# Mutating a minibinder against a bacterial glutathione peroxidase

A cysteine in a surface loop is the landmark of this site on a bacterial glutathione peroxidase, an enzyme that reduces peroxides. The binder is a 76-residue miniprotein with two main helices. All structures here are computed, and each change in binding is a prediction from a modelled interface, not a measurement.

Target sequence: MSNVKAIPVKALDGTDLDLAAFGGPLLVVNVASKCGLTPQYTGLEEIAKNYRDRGLTVVGMPCNQFMGQEPGTAEEIATFCSTSYGVSFPLLEKADVKGDGQHPLYTELAKATDADGEAGEVQWNFEKFLVDANGNVVNRFRPRTEPTAPEVIGAIEAVL

Starting binder: KKHLSSKEYKEKLQEFFYYIDDEIYEKKYKPRIEEIKEMRENGASEEELYKIRKKYHKEFLKAMDEKMEEFEEELR

Backbone model:
Amino acid sequence: MSNVKAIPVKALDGTDLDLAAFGGPLLVVNVASKCGLTPQYTGLEEIAKNYRDRGLTVVGMPCNQFMGQEPGTAEEIATFCSTSYGVSFPLLEKADVKGDGQHPLYTELAKATDADGEAGEVQWNFEKFLVDANGNVVNRFRPRTEPTAPEVIGAIEAVL
Amino acid sequence: KKHLSSKEYKEKLQEFFYYIDDEIYEKKYKPRIEEIKEMRENGASEEELYKIRKKYHKEFLKAMDEKMEEFEEELR
């Protein structure tokens, strides 16, 4: 199992971002601005605020692969997230999360199994991966699981 | 406990997500987002915006729960 916090990523603005520099666990989520699940941003922001001082960082990767639901530029995405949902957690560069061109981060994340033991490609917008402080993926939550669901909160508490 | 084929489950999930896009987001929730944008333009504080976002999120969760129950019944 590779340390996913060591994988190079870029922030939404194109600057290099070191996932390991956050120091603690990560909740990594592929996101979109024009999806029926986009309201999950509210729950993600609640988690970010509630757990920031305990070391958890929420990280969003914008992705346009599911029905073209993230077509905007980096500036449009940043503006939408902050003004519509008050998002304060980091967003990464827009990238593919499945298929041959998927970002290397998702090559590793997709190896993790969900609660039913299923690994594989990301299913839709808002799939969630919990990464512990050492960079191991310890949980995978499929798109329809709300960020503040008891199973997500319980998993976060277990890795703090 | 029951193991569904990957293809069958994936197709049902896509239908579920399409319904969420059209019937819950576009018809019910998008007007709430436009309301929040208007409140911000009219000078609402960040505290006021946070409270209304949470209120509308609860409404969204309720609609999602209702549709999820219907969807799961269809799988049986």
């Amino acid at each position: 199992m590779s340390n996913v916090k060591a994988i190079p990523v870029k922030a939404l603005d194109g600057t290099d971002l070191d996932l390991a520099a956050f120091g603690g666990p990560l909740l990594v989520v592929n996101v979109a601005s024009k999806c029926g699940l986009t309201p999950q941003y509210t729950g993600l922001e609640e988690i970010a605020k509630n757990y920031r001082d305990r070391g958890l960082t929420v990280v969003g990767m914008p992705c346009n692969q599911f029905m073209g639901q993230e077509p905007g530029t980096a500036e449009e995405i940043a503006t939408f997230c902050s003004t519509s949902y008050g998002v304060s957690f980091p967003l990464l560069e827009k990238a593919d999360v499945k298929g041959d061109g998927q970002h290397p981060l998702y090559t590793e994340l997709a190896k993790a199994t969900d609660a039913d033991g299923e690994a594989g490609e990301v299913q839709w917008n808002f799939e969630k991966f919990l990464v512990d402080a050492n960079g191991n993926v310890v949980n995978r939550f499929r798109p329809r699981t709300e960020p503040t669901a008891p199973e997500v909160i319980g998993a976060i508490e277990a890795v703090l | 406990k029951k193991h569904l084929s990957s293809k069958e489950y994936k197709e049902k999930l896509q239908e579920f997500f399409y319904y969420i896009d059209d019937e819950i987001y576009e018809k019910k929730y998008k007007p709430r987002i436009e309301e929040i944008k208007e409140m911000r333009e009219n000078g609402a504080s960040e505290e006021e915006l946070y409270k209304i976002r949470k209120k509308y999120h609860k409404e969204f969760l309720k609609a999602m729960d209702e549709k999820m129950e219907e969807f799961e019944e269809e799988l049986r």

Each variant is made from the running best, initially the starting binder, and compared with it. Mutated residues always belong to the binder.

## Tyr50→Leu and Lys54→Gly

The modelled interface deteriorates with Tyr50→Leu and Lys54→Gly. These second-helix residues originally only graze the target's Lys49 and Glu46, respectively, and the variant cannot be placed reliably. Such light contacts explain little, though glycine may weaken the helix.

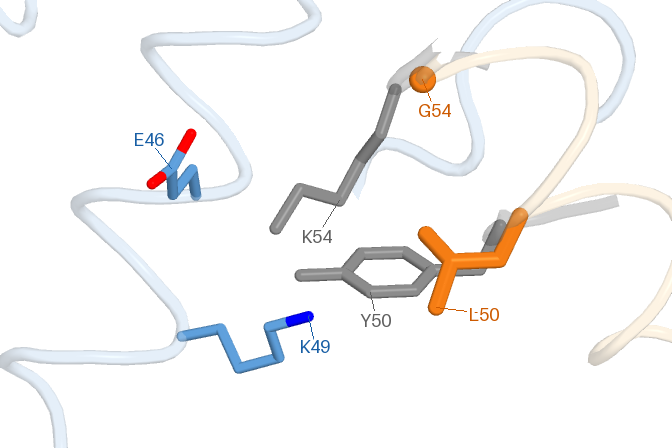
Tyr50→Leu and Lys54→Gly near Glu46 and Lys49, with old side chains gray, new ones orange and target residues blue. The close-ups each come from a single predicted structure, whose polar contacts are dashed; some don't hold up in repeat predictions, and the text doesn't count them.

## Phe17→Arg and Ile20→Val

Phe17→Arg with Ile20→Val makes the modelled interface deteriorate sharply, leaving no dependable pose. In the first helix, Phe17 had nestled among the target's Leu37, Trp124 and Pro143, while Ile20 lay against Gly36. A charge probably suits that hydrophobic patch poorly, although the valine may contribute.

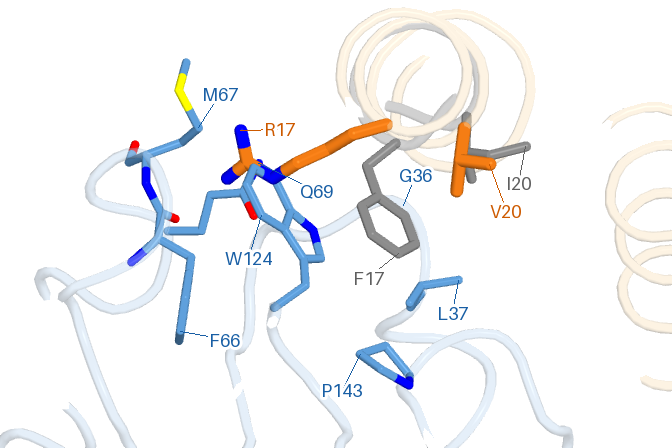
Phe17→Arg and Ile20→Val, overlaid on the earlier pose, near the target's Gly36, Leu37, Trp124 and Pro143.

## Tyr50→Trp and Phe60→Pro

With Tyr50→Trp and Phe60→Pro, the modelled interface deteriorates. The binder's placement becomes uncertain. Tyr50 was marginal, but Phe60 rested on the target's Pro39. Proline removes that aromatic ring and lacks the backbone NH a helix needs, making it the likelier cause.

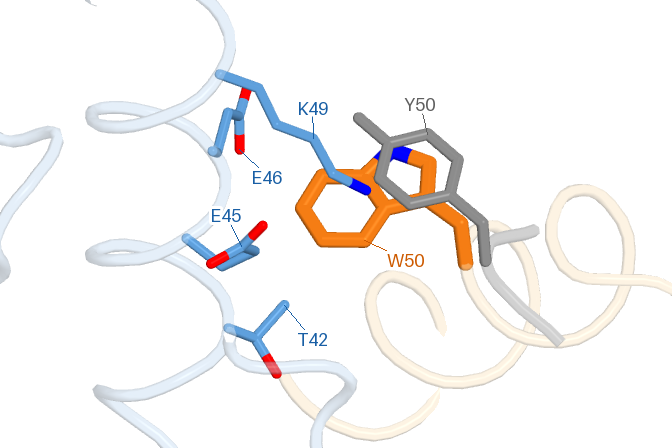
Tyr50→Trp beside the target's Thr42, Glu45, Glu46 and Lys49.

## Phe60→Tyr

Phe60→Tyr alone improves the modelled interface and becomes the running best. The ring stays on the target's Pro39, and the tyrosine adds a hydrogen bond to the backbone of Gly36. This position appears to suit an aromatic ring with a polar tip.

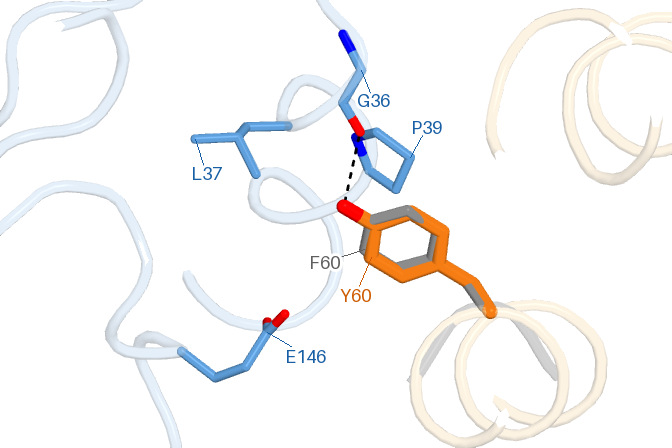
Phe60→Tyr with the target's Gly36, Leu37, Pro39 and Glu146.

## Ile33→Thr and Lys54→Ile

The modelled interface deteriorates under Ile33→Thr and Lys54→Ile, and no reliable pose emerges. In the running best, Ile33 leans on the target's Tyr85 and Lys54 forms a salt bridge with Glu46. Threonine offers less hydrophobic surface and isoleucine has no charge, so either could be responsible.

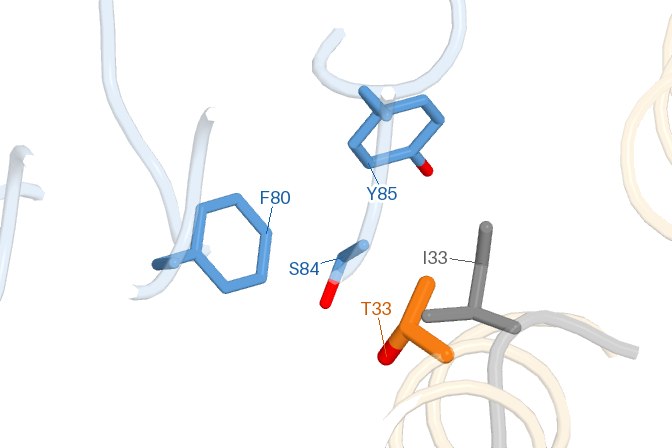
Ile33→Thr near the target's Phe80, Ser84 and Tyr85.

## Glu15→Phe, Tyr19→Ala and His57→Tyr

Together, Glu15→Phe, Tyr19→Ala and His57→Tyr improve the modelled interface, and all are carried forward. Positions 15 and 19 make no lasting target contact before or after. His57 had touched the target's Thr42 and hydrogen-bonded to the Pro39 backbone. Tyr57 lies across Pro39, Thr42 and Gly43 and hydrogen-bonds to Glu146.

That wider reach plausibly helps, though it is not tested alone. The binder's Tyr18 also settles against the target's Trp124.

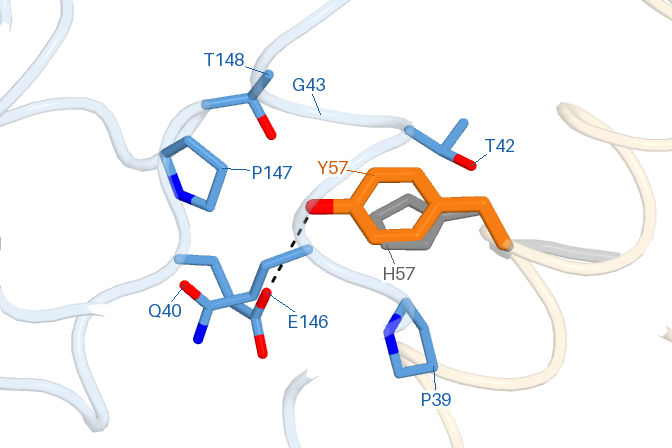
His57→Tyr among the target's Pro39, Thr42, Gly43, Glu146 and Thr148.

## Tyr29→Phe and Phe71→Asp

Tyr29→Phe and Phe71→Asp leave the modelled interface essentially unchanged and are not kept. Position 29 loses its hold on the target's Pro39 and Tyr85, while position 71 trades packing against Arg144 for a salt bridge with it. First-helix contacts also reshuffle, so gains and losses may cancel.

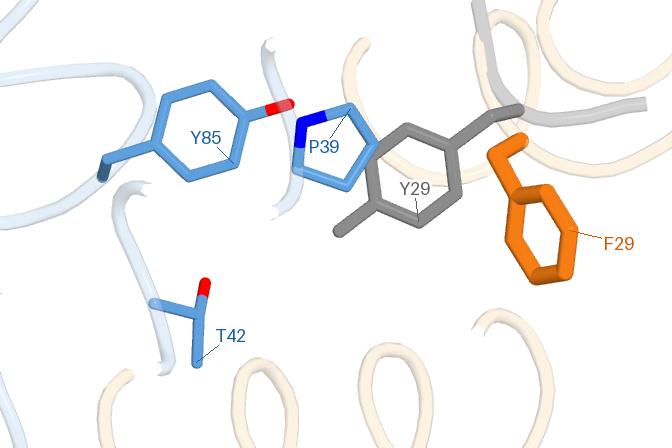
Tyr29→Phe near the target's Pro39, Thr42 and Tyr85.

## Glu8→Gln and Met68→Tyr

The modelled interface improves with Glu8→Gln and Met68→Tyr, giving a new running best. Position 8 has no stable target contact in either form. Tyr68 lies against the target's Arg144 as methionine did, and its ring may suit the flat, charged guanidinium group better.

Elsewhere, the binder's Tyr25 gains a hydrogen bond to the target's Ser33 backbone, while its Leu13 and Phe16 let go of Arg144.

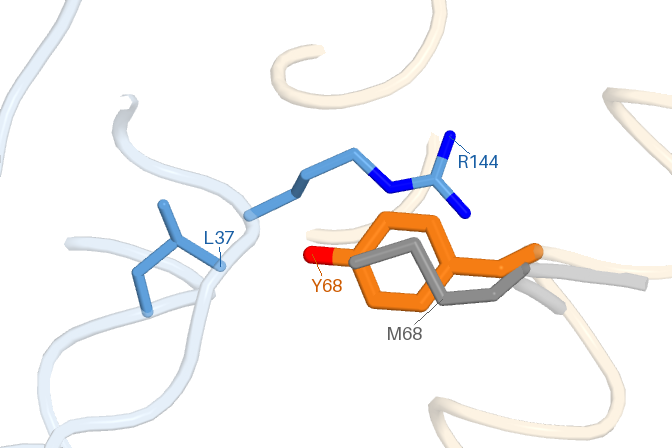
Met68→Tyr beside the target's Leu37 and Arg144.

## Lys37→Gln

After Lys37→Gln, the modelled interface holds level. The lysine only brushes the target's Thr83 and Ser84, whereas glutamine hydrogen-bonds to Ser84. An exposed hydrogen bond may gain little over bonding to water. Lys37 stays.

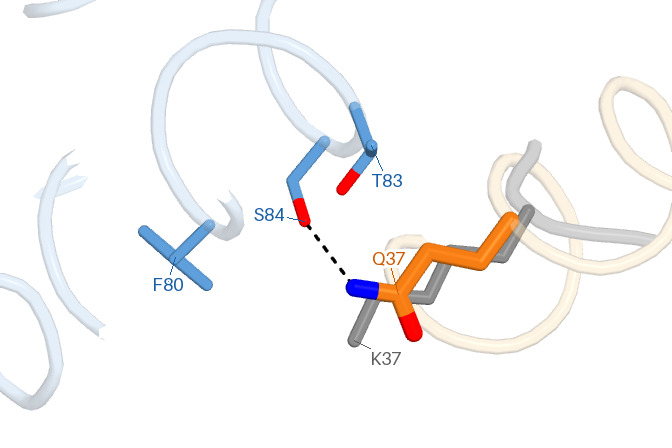
Lys37→Gln near the target's Phe80, Thr83 and Ser84.

## Lys37→Arg and Arg53→Tyr

Lys37→Arg and Arg53→Tyr cause a large deterioration in the modelled interface, with no trustworthy placement. Lys37 was peripheral, but Arg53 had hydrogen-bonded to the backbone of the target's Thr83 and Ser84 and rested on Tyr85. Arginine suits the free carbonyls at a helix end, and tyrosine probably cannot reproduce that arrangement.

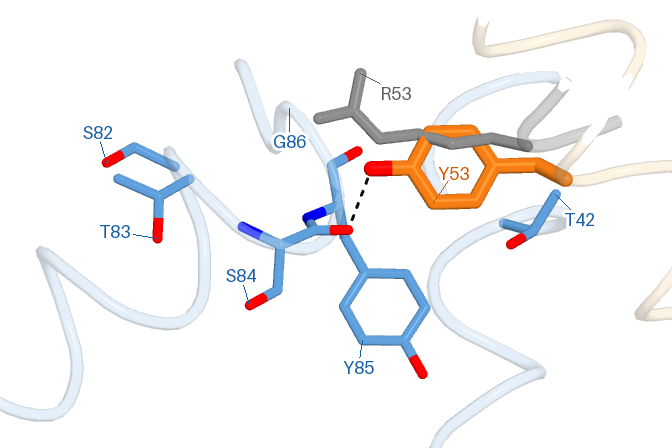
Arg53→Tyr beside the target's Thr83, Ser84, Tyr85 and Gly86.

## Ser6→Lys, Tyr60→Phe and Glu72→Asp

The modelled interface deteriorates steeply with Ser6→Lys, Tyr60→Phe and Glu72→Asp. Position 6 loses its hydrogen bond to the target's Glu118, and the shorter acid at 72 loses its salt bridge with Arg144. Phe60 keeps Pro39 but gives up the bond to Gly36, reversing an earlier gain.

The binder's Tyr25 also leaves the target's Ser33, Lys34 and Cys35. Several polar links vanish at once, so their shares cannot be separated.

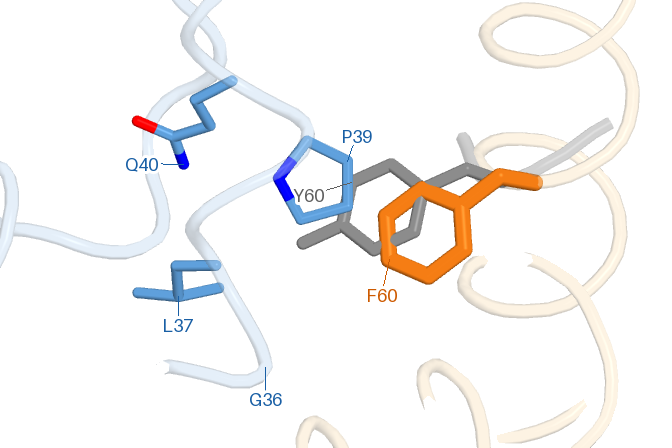
Tyr60→Phe with the target's Gly36, Leu37, Pro39 and Gln40.

## Ile24→Glu and Ile33→Leu

Ile24→Glu with Ile33→Leu improves the modelled interface, and both join the running best. Position 24 goes from no consistent contact to skimming the target's Gly36. Leu33 keeps Tyr85 and also reaches Phe80, a reasonable hydrophobic fit.

The binder's Tyr29 now hydrogen-bonds to the Gly36 backbone while Tyr60 ceases to, so that particular Tyr60 bond seems dispensable. Its Tyr50 gains a bond to the target's Glu46, and its Tyr25 loses Ser33 and Cys35.

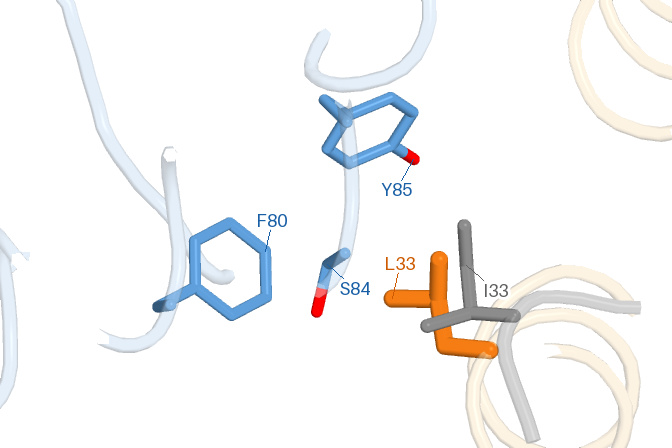
Ile33→Leu with the target's Phe80, Ser84 and Tyr85.

## Arg53→Lys, Lys54→Met and Tyr57→Leu

With Arg53→Lys, Lys54→Met and Tyr57→Leu, the modelled interface deteriorates severely. No pose can be trusted. Lysine keeps Arg53's charge but lacks the forked head suited to the target's Thr83 and Ser84 backbone. Methionine cannot form a salt bridge with Glu46. Leucine removes the ring over Pro39, Thr42 and Gly43, along with Tyr57's hydrogen bond, by now to Thr148. Any of these could matter.

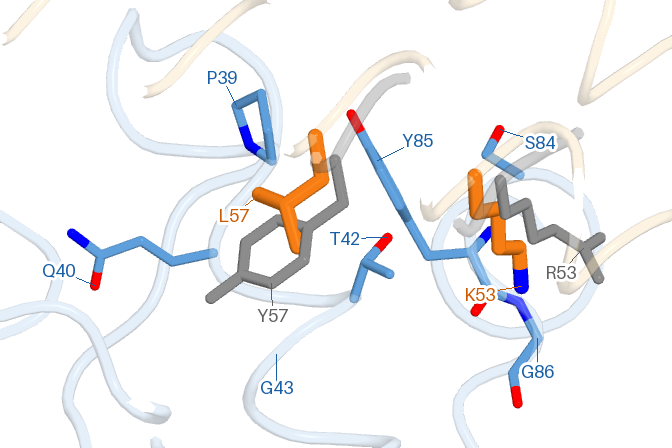
Tyr57→Leu and Arg53→Lys, overlaid on the earlier pose, near the target's Pro39, Thr42, Ser84 and Tyr85.

## Lys10→Tyr, Tyr25→Met and Tyr68→Asn

A large deterioration of the modelled interface follows Lys10→Tyr, Tyr25→Met and Tyr68→Asn, and the binder's position is unresolved. Lys10 had paired with the target's Glu118, despite the like charge of nearby Arg142. Tyr25 had lain against Lys34, and Tyr68 against Arg144. Losing the salt bridge and these aromatic faces probably outweighs any relief of repulsion.

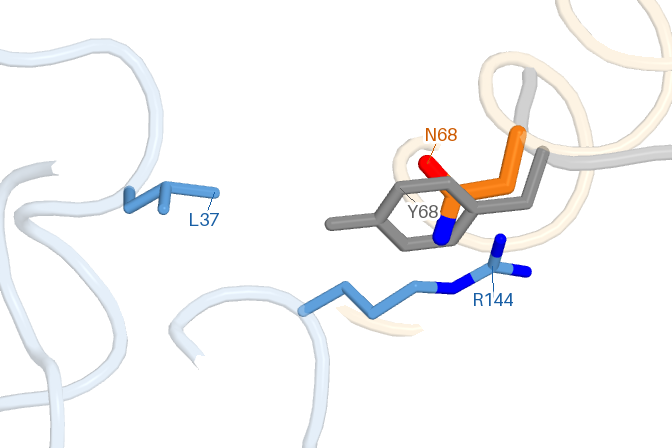
Tyr68→Asn, overlaid on the earlier pose, near the target's Leu37 and Arg144.

## Ile20→Glu and Tyr56→Gln

Ile20→Glu and Tyr56→Gln make the modelled interface deteriorate. Neither position holds the target before or after, so the effect looks indirect, perhaps through the binder's own packing. Its Phe17 loses the target's Leu37 and Trp124, and its Tyr9 loses a hydrogen bond to Arg144. New salt bridges from Lys10 to the target's Asp114 and Asp116 apparently do not compensate.

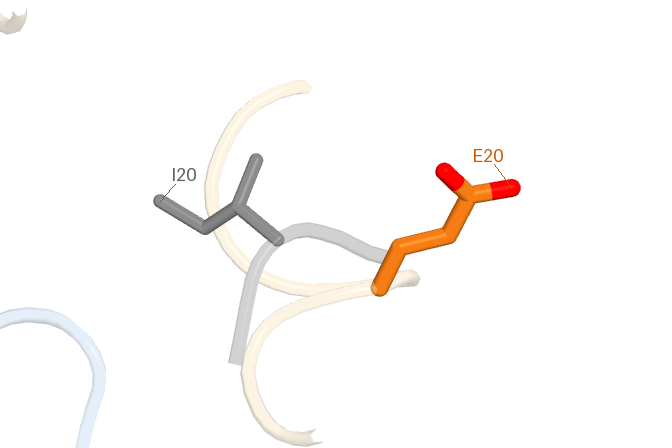
Ile20→Glu, with no target residue close enough to draw.

## Tyr29→Ser, Lys30→Leu and Tyr50→Phe

The modelled interface improves with Tyr29→Ser, Lys30→Leu and Tyr50→Phe, and all are kept. Ser29 gives up tyrosine's hydrogen bond and packing at the target's Gly36 and only grazes Pro39 and Tyr85. Position 30 remains out of steady contact. Phe50 loses the bond to Glu46 and just brushes Lys49.

These losses do not explain the gain. Possibly the smaller serine lets the helix settle, since the binder's Glu24 now rests on Gly36 and its Tyr25 regains Cys35.

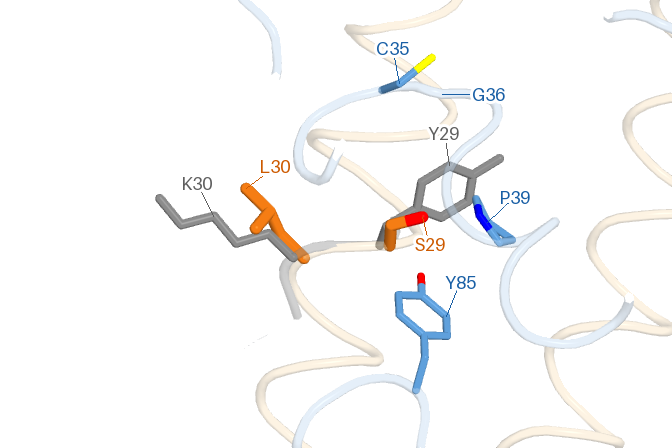
Tyr29→Ser and Lys30→Leu near the target's Cys35, Gly36, Pro39 and Tyr85.

## Glu24→Asn, Leu33→Ile and Glu72→Asp

Glu24→Asn, Leu33→Ile and Glu72→Asp barely move the modelled interface and are set aside. Asn24 adds a hydrogen bond to the target's Gly36 backbone, while the binder's Tyr25 slips off Cys35. Isoleucine matches leucine's contacts with Phe80, Ser84 and Tyr85. Asp72 retains the Arg144 salt bridge here, so the shorter acid can reach in some settings.

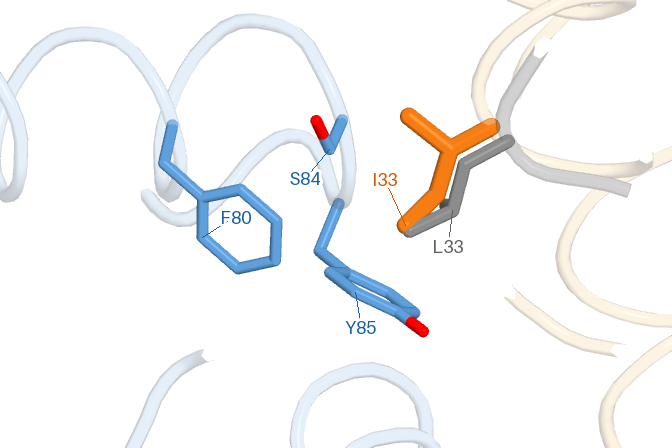
Leu33→Ile against the target's Phe80, Ser84 and Tyr85.

## Phe17→Trp, Tyr57→Asn and Glu72→Asn

Under Phe17→Trp, Tyr57→Asn and Glu72→Asn, the modelled interface deteriorates greatly. Trp17 keeps the target's Trp124 and Pro143 and adds Gln123, but loses Leu37 and Arg144. Asn57 retains only Thr42, and Asn72 turns the Arg144 salt bridge into a hydrogen bond.

The binder's Tyr9 and Gln14 also lose hydrogen bonds to Arg144 and Gln123, respectively. Both helices appear to loosen, with no single mutation clearly responsible.

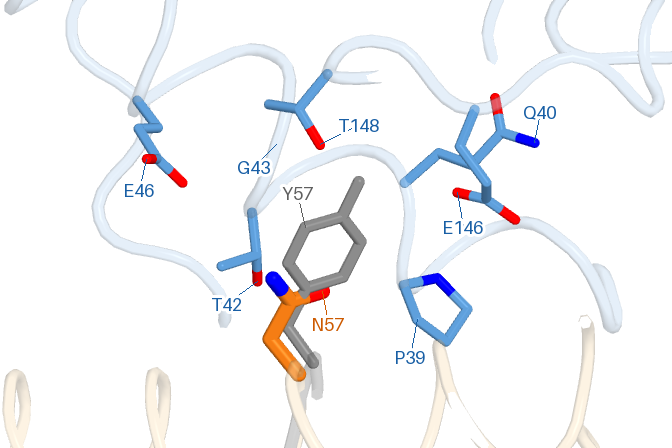
Tyr57→Asn among the target's Pro39, Thr42, Gly43 and Thr148.

## Glu24→Phe, Arg40→Lys and Phe50→Tyr

The modelled interface stays about the same with Glu24→Phe, Arg40→Lys and Phe50→Tyr, so the running best stands. Each new side chain keeps its predecessor's target partner: Gly36, Thr83 and, faintly, Lys49. These positions seem tolerant.

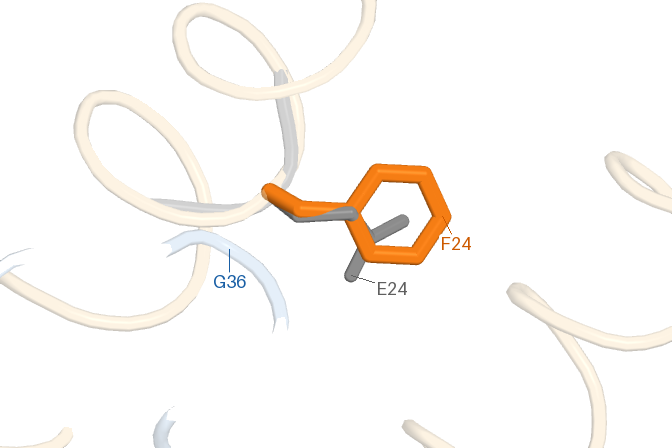
Glu24→Phe beside the target's Gly36.

## The overall best design

The best design is the running best reached with Tyr29→Ser, Lys30→Leu and Tyr50→Phe. It also carries Glu8→Gln, Glu15→Phe, Tyr19→Ala, Ile24→Glu, Ile33→Leu, His57→Tyr, Phe60→Tyr and Met68→Tyr. Its modelled interface is confidently predicted and greatly improved over the start.

Final binder: KKHLSSKQYKEKLQFFFYAIDDEEYEKKSLPRLEEIKEMRENGASEEELFKIRKKYYKEYLKAMDEKYEEFEEELR

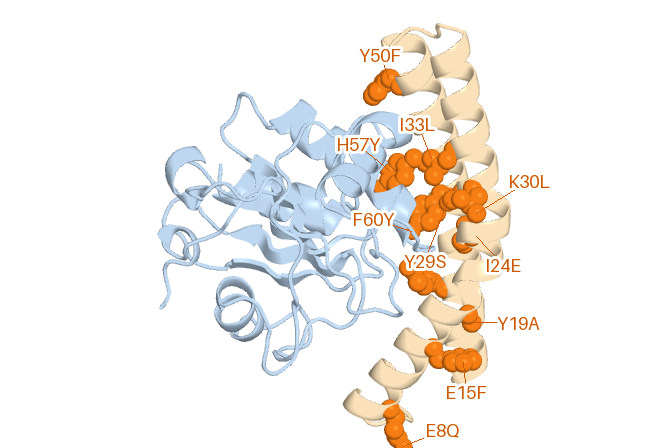
The final complex, with the target pale blue, the binder pale orange and side chains that differ from the start as orange spheres.

## What this target wants from a binder

The predictions favor aromatic rings around the target's cysteine loop, though most of the evidence comes from combined mutations. On the first helix, Phe17 fills the Leu37, Trp124 and Pro143 patch, Tyr18 meets Met67 and Trp124, and Tyr25 covers Lys34 and Cys35. On the second, Tyr57 and Tyr60 cover the target's Pro39 and hydrogen-bond to Thr148 and Glu146, respectively. Only tyrosine's advantage over phenylalanine at 60 is a gain shown in isolation.

The favored design also holds the target's Arg144 with Tyr9, Tyr68 and an acid at 72, and its Glu118 with Ser6 and Lys10. The binder's Asp21 hydrogen-bonds to Gly36 and Gln69, though it is never varied. Near the target's Tyr85, the predictions favor leucine or isoleucine at 33 and arginine at 53 for the backbone carbonyls. Positions 24 and 40 allow some latitude, and 29 can be small.

The predictions disfavor variants that put arginine or tryptophan at 17, shrink 57 or 68, replace Arg53 or Lys54, or place proline or glycine within the second helix. Changing Ile20 and Tyr56 together also looks risky, although neither holds the target directly in the later designs.